Biochemist: The target is the FimD/PapC C-terminal domain-containing protein from Enterobacter asburiae.

Target sequence: MLVTLKRPNCLPVPFGAIATSSDPVMSGIVDETGTVYLAGIGETAQISVKWGNGTGQQCRASITQQSANQTESPNGIRSVSELCQQD

Starting nanobody, numbered sequentially: QVQLQESGGGLVQAGGSLRLSCAASGNVLRYLASGWYRQAPGKEREFVAGITWSGVTNYADSVKGRFTISRDNAKNTVYLQMNSLKPEDTAVYYCAVDVVTVTRPGDFYLYWGQGTQVTVSS

Modelled complex:
Amino acid sequence: MLVTLKRPNCLPVPFGAIATSSDPVMSGIVDETGTVYLAGIGETAQISVKWGNGTGQQCRASITQQSANQTESPNGIRSVSELCQQD
Amino acid sequence: QVQLQESGGGLVQAGGSLRLSCAASGNVLRYLASGWYRQAPGKEREFVAGITWSGVTNYADSVKGRFTISRDNAKNTVYLQMNSLKPEDTAVYYCAVDVVTVTRPGDFYLYWGQGTQVTVSS
Repeated sequence: MLVTLKRPNCLPVPFGAIATSSDPVMSGIVDETGTVYLAGIGETAQISVKWGNGTGQQCRASITQQSANQTESPNGIRSVSELCQQD
Repeated sequence: QVQLQESGGGLVQAGGSLRLSCAASGNVLRYLASGWYRQAPGKEREFVAGITWSGVTNYADSVKGRFTISRDNAKNTVYLQMNSLKPEDTAVYYCAVDVVTVTRPGDFYLYWGQGTQVTVSS
């Protein structure tokens, strides 16, 4: 699955942030467009994103069944856009 | 599958320089992004510098102007040139590489090196 991560107020998740899913646990590097590839995650997932040690340097996103239905590329790779929030 | 070999760490006096290397080996179809991360004692790992396959770079504010990330695609090696080192740069430095492997289906994996210690004395 290809996940595009957005912060509130149109702020991007910084290039270099590490996104980590739960169940299965998969990780990737967020690229310069705010996008990360996470293999093997399903229609629902929790994603923890960190790029530093401060409270403003991490966020969390949730993939829900509703968000998972938004976009699919012709290649069969599912693509979603999710809000990544602190706390 | 994919192994990363980090080198170039060590002990250096403040104001000195080091160059870290991270060589990747294994079955990689394409590289997506690479980066250097560091972990100081008692802290969580933090981003230092990243580079995409197209050459776009990013740096943590604390290292801008002092550190330079680069990549030699022919050698599958990522470098971190560290200049004007400070005691607060002391940490274990990890190379991370996000890749597409030959294993099906659609395998995107993040690989980490073992870490190399950088110690900057005052």

Structural biologist: The structures and every rise or fall in binding are computed, with no measurement to confirm them.

Biochemist: What does D98M + P105S do in the binder's CDR3?

Structural biologist: Computed binding goes up, and both substitutions carry forward. D98 hydrogen-bonds to the backbone of target I29; methionine gives up that bond but lies against target G28 and I29. A nonpolar chain may suit this strand better than a charge. Position 105 makes no lasting contact either way, though its contribution can't be excluded.

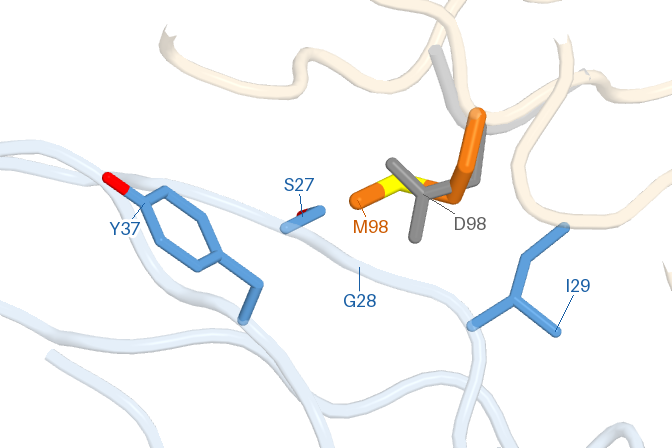
D98M near target G28 and I29, with the old side chain gray, the new one orange and target residues blue. The close-ups each come from a single predicted structure, whose polar contacts are dashed; the text follows the consensus of the predictions, so the two can differ.

Biochemist: What about N58T + L110V?

Structural biologist: Computed binding goes down sharply, leaving no reliable docked arrangement. N58 in CDR2 hydrogen-bonds to the backbone of target F15, while L110 in CDR3 covers target S27, G28 and I29. The shorter valine may not span that stretch, but either substitution could be responsible.

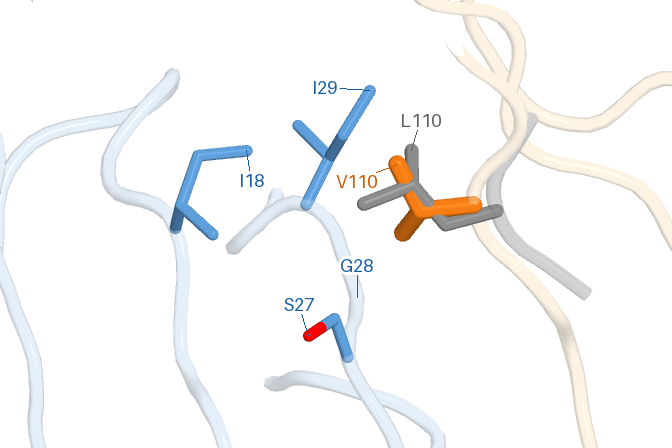
L110V laid onto the earlier pose, beside target I18, S27, G28 and I29.

Biochemist: And G50K + V97K + D107E?

Structural biologist: This brings a large drop in computed binding, with no dependable placement. Binder G50 and V97 only graze target F15 and I29, respectively, so lysines may force bulk and charge toward nonpolar surfaces. The effect of lengthening binder D107, which hydrogen-bonds to target Y37, can't be separated.

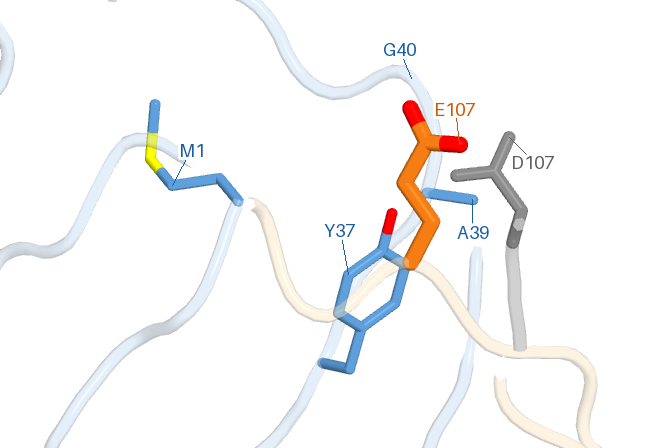
D107E laid onto the earlier pose, near target Y37, A39 and G40.

Biochemist: How does A33F + T52L fare?

Structural biologist: Computed binding falls steeply, and the complex can't be modelled with confidence. A33 in CDR1 brushes target I29, and T52 in CDR2 rests on target F15. Both replacements are larger, so crowding is plausible.

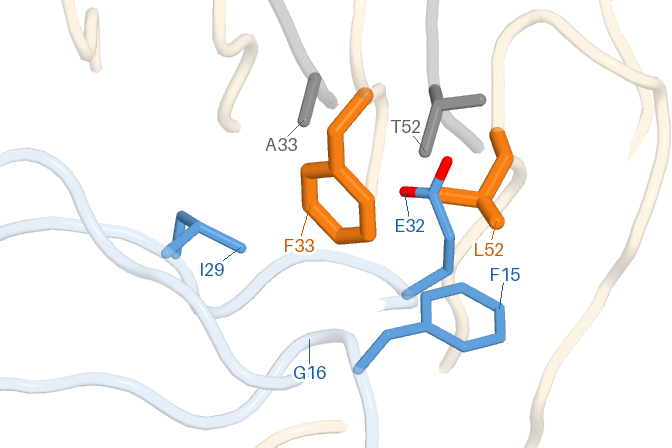
A33F + T52L with target F15, G16, I29 and E32.

Biochemist: What happens with S34A + L110Y?

Structural biologist: Computed binding goes far down, again without a trustworthy pose. S34 in CDR1 hardly reaches target I29. Tyrosine at binder 110 may fit poorly where leucine lies over target S27 through I29, although the alanine could also matter.

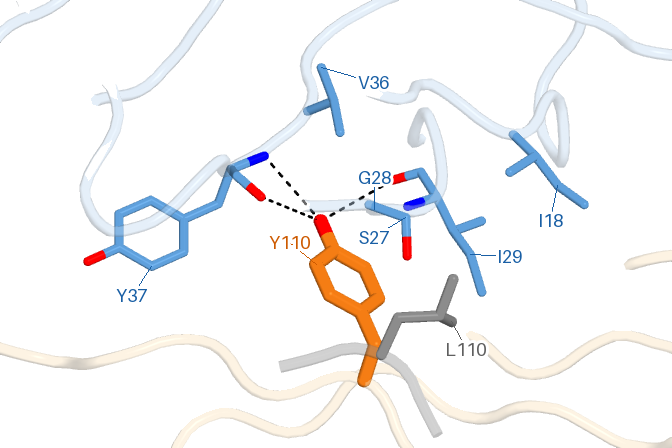
L110Y beside target I18, S27, G28, I29 and Y37.

Biochemist: What comes of T57L + F108G?

Structural biologist: Computed binding goes down. Binder position 57 only skims target F15 with either residue. F108 in CDR3 leans on target Y37, whereas glycine scarcely meets it, so losing the ring is the likelier cause.

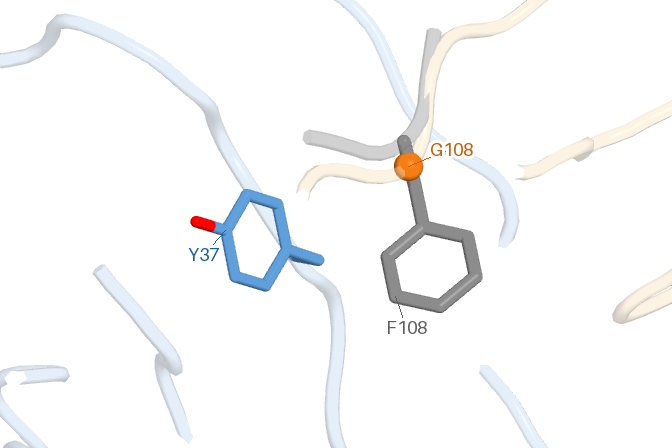
F108G beside target Y37.

Biochemist: And the round with G35L + I51T?

Structural biologist: There is a large fall in computed binding. Binder position 35 trades a faint contact with target I29 for packing on I18, while 51 drifts from the edge of target F15 to that of I29. The nanobody shifts: its Y109 reaches target N53, but its framework Y37 stops packing on target G16. Leucine's added bulk may displace it.

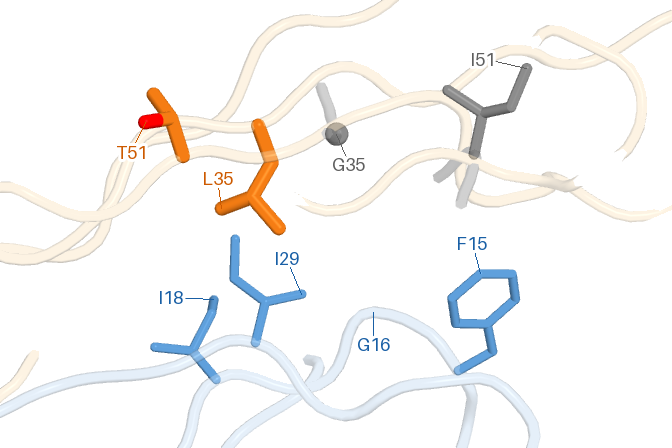
G35L + I51T with target F15, G16, I18 and I29.

Biochemist: What does A33V + N58G + F108Y give?

Structural biologist: Computed binding goes up, making this the best design so far. Binder V33 nestles against target F15 and I29, which alanine largely missed. G58 gives up asparagine's hydrogen bond to target F15, and Y108 keeps a ring against target Y37. The pose shifts, and binder G106 gains a backbone hydrogen bond with target Y37. Modest nonpolar filling may help, but the three substitutions share the credit.

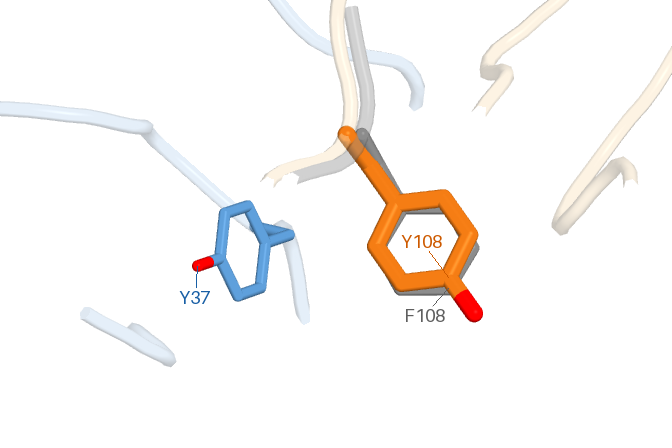
F108Y beside target Y37.

Biochemist: How about G58W + M98F?

Structural biologist: Computed binding drops heavily, and no convincing complex emerges. Tryptophan adds great bulk beside target F15, while phenylalanine replaces the flexible methionine over target G28 and I29. Either ring might be hard to accommodate.

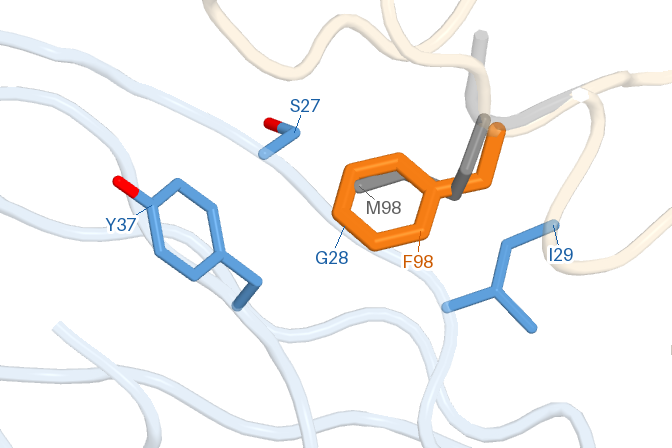
M98F near target S27, G28, I29 and Y37.

Biochemist: What follows from A96V + L110I?

Structural biologist: A steep decline in computed binding. In CDR3, V96 sits more fully on target I29 than alanine does, but I110 loses leucine's contact with target G28. Binder Y37 no longer packs on target G16, and binder G106 loses its hydrogen bond. Branching close to the backbone may disturb the fit.

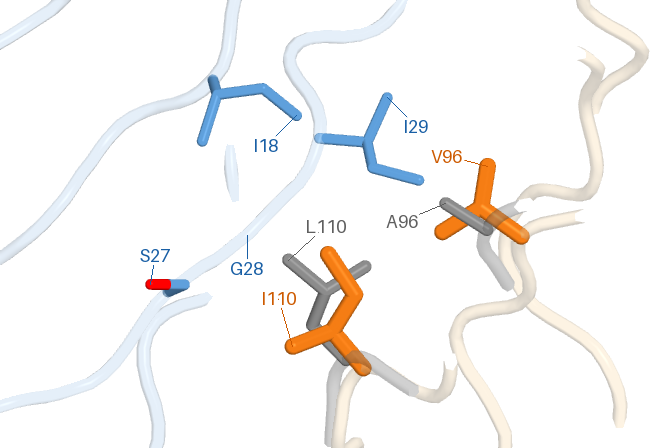
A96V + L110I with target I18, S27, G28 and I29.

Biochemist: And T52P + G58E + V97T?

Structural biologist: Computed binding goes down. Binder P52 keeps contact with target F15 and adds E32, E58 settles against F15, and T97 stays marginal to target I29. Binder S54 gains a hydrogen bond to target E32, while binder V56 loses its contact there. These mostly added contacts don't explain the decline.

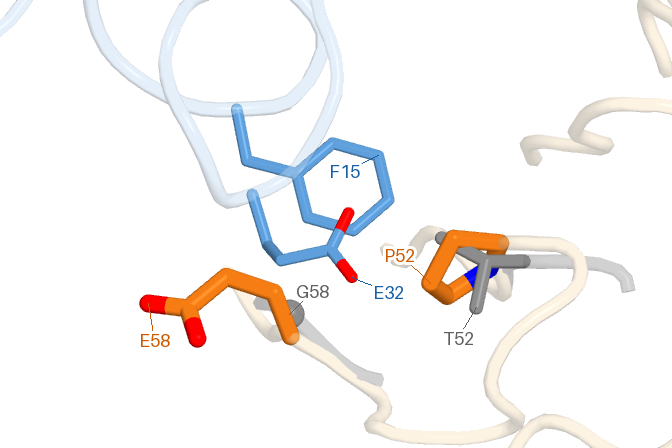
T52P + G58E near target F15 and E32.

Biochemist: What is the result of G58Q + Y108G?

Structural biologist: Down goes computed binding. Binder Q58 lies against target F15, and M98 now reaches target Y37, but G108 leaves that tyrosine without its former aromatic partner. The new contacts apparently don't compensate.

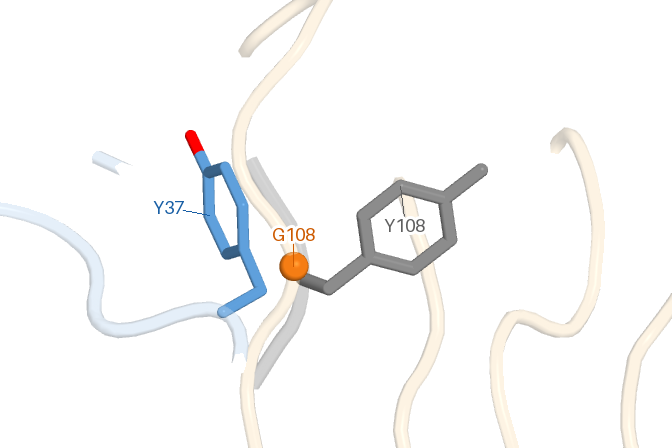
Y108G beside target Y37.

Biochemist: What about S54R + D107E?

Structural biologist: Computed binding rises, and both substitutions join the best design so far. In CDR2, S54 has no lasting contact, while arginine just grazes target E32, perhaps adding weak charge attraction. Binder E107 keeps aspartate's hydrogen bond to target Y37 and its packing on Y37 and A39. Binder L32 and M98 also close onto that tyrosine. D107E is evidently tolerable here, which casts suspicion on the lysines that accompanied it earlier.

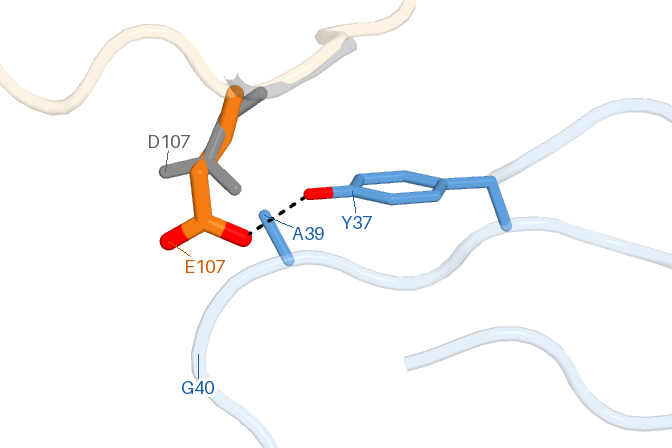
D107E with target Y37, A39 and G40.

Biochemist: How does R54G + Y108I turn out?

Structural biologist: Computed binding goes down a long way. Binder G54 loses the slight contact with target E32. I108 still touches target Y37, but binder L32 leaves it and E107 leaves target A39, although L110 regains target G28. Isoleucine may support this cluster less well than a flat ring.

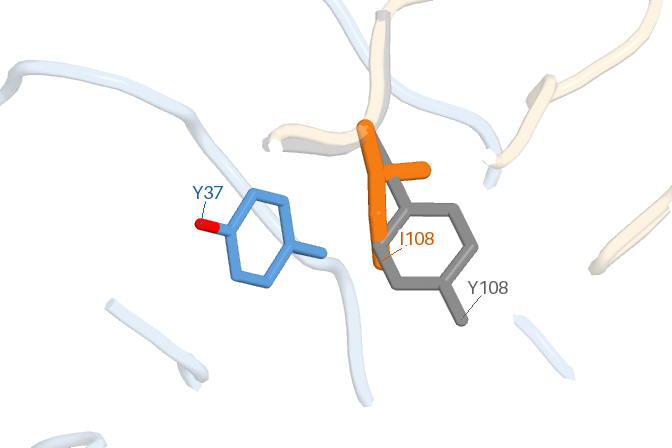
Y108I beside target Y37.

Biochemist: And Y108S + Y109D?

Structural biologist: The drop in computed binding is large. Binder Y109 rests on target M26 and A39, whereas aspartate only brushes M26. S108 still meets target Y37, but binder M98 loses contact with it and E107 loses its hydrogen bond. Small polar residues probably cover this surface poorly.

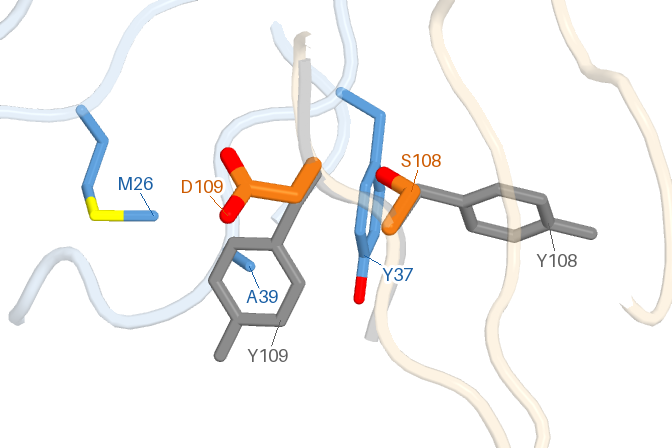
Y108S + Y109D with target M26, Y37 and A39.

Biochemist: What does G50A + G58E do?

Structural biologist: Computed binding goes down. Both new CDR2 side chains press on target F15, which the glycines hardly touch. Binder F47 loses that ring, and binder L32 loses target Y37, so the additions may displace more useful packing.

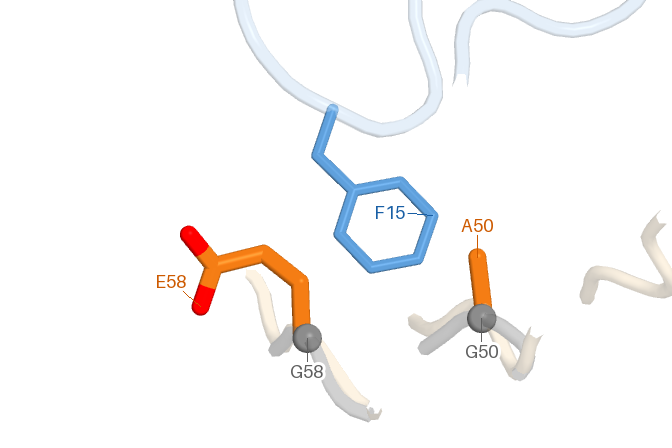
G50A + G58E beside target F15.

Biochemist: What happens with L32I + Y109D?

Structural biologist: Computed binding falls markedly. In CDR1, isoleucine loses leucine's contact with target Y37, while D109 again gives up packing on target M26 and A39. Binder M98 and E107 also lose contacts nearby, despite a new backbone hydrogen bond between binder E44 and target N53. Y109D appears in both rounds with this loss at M26, though never alone.

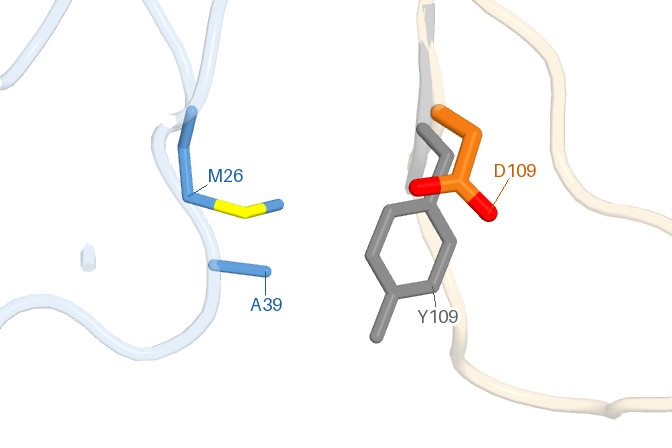
Y109D near target M26 and A39.

Biochemist: Which design comes out best overall?

Structural biologist: The one carrying A33V + S54R + N58G + D98M + P105S + D107E + F108Y. Its computed binding is far above the starting design's, with moderate confidence in the interface.

Final sequence: QVQLQESGGGLVQAGGSLRLSCAASGNVLRYLVSGWYRQAPGKEREFVAGITWRGVTGYADSVKGRFTISRDNAKNTVYLQMNSLKPEDTAVYYCAVMVVTVTRSGEYYLYWGQGTQVTVSS

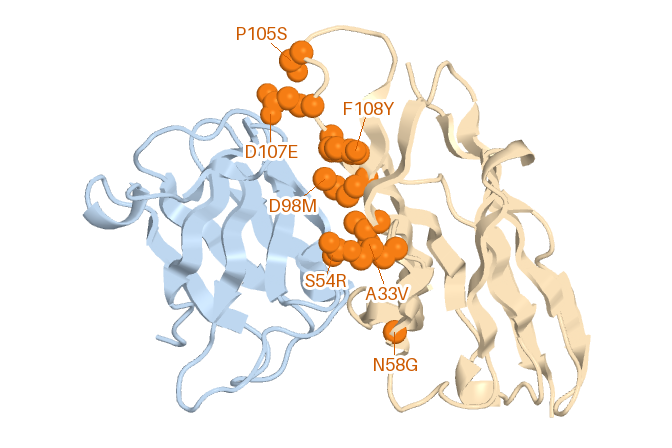
The whole final complex, with the target pale blue, the binder pale orange and side chains that differ from the start as orange spheres.

Biochemist: What does this target want from a binder?

Structural biologist: The predictions favor nonpolar cover over target S27 through I29, from binder V33, flexible M98 and L110. Around target Y37, they favor an aromatic ring at binder 108, packing from L32 and M98, and an acidic hydrogen-bond partner at 107, with Y109 covering target M26 and A39.

The framework contributes too. Binder F47, Y37 and W112 cover target F15, G16 and I18, binder Y37 hydrogen-bonds to the G16 backbone, and binder E44 forms a salt bridge with target K50. In CDR2, T52 rests on target F15 and V56 on target E32, with arginine nearby at 54.

The predictions favor keeping glycine at binder 35, 50 and 58, and disfavor replacing L110, removing the rings at 108 and 109, or putting bulk or charge against target F15 and I29. Since substitutions always come in groups, these preferences remain inferences.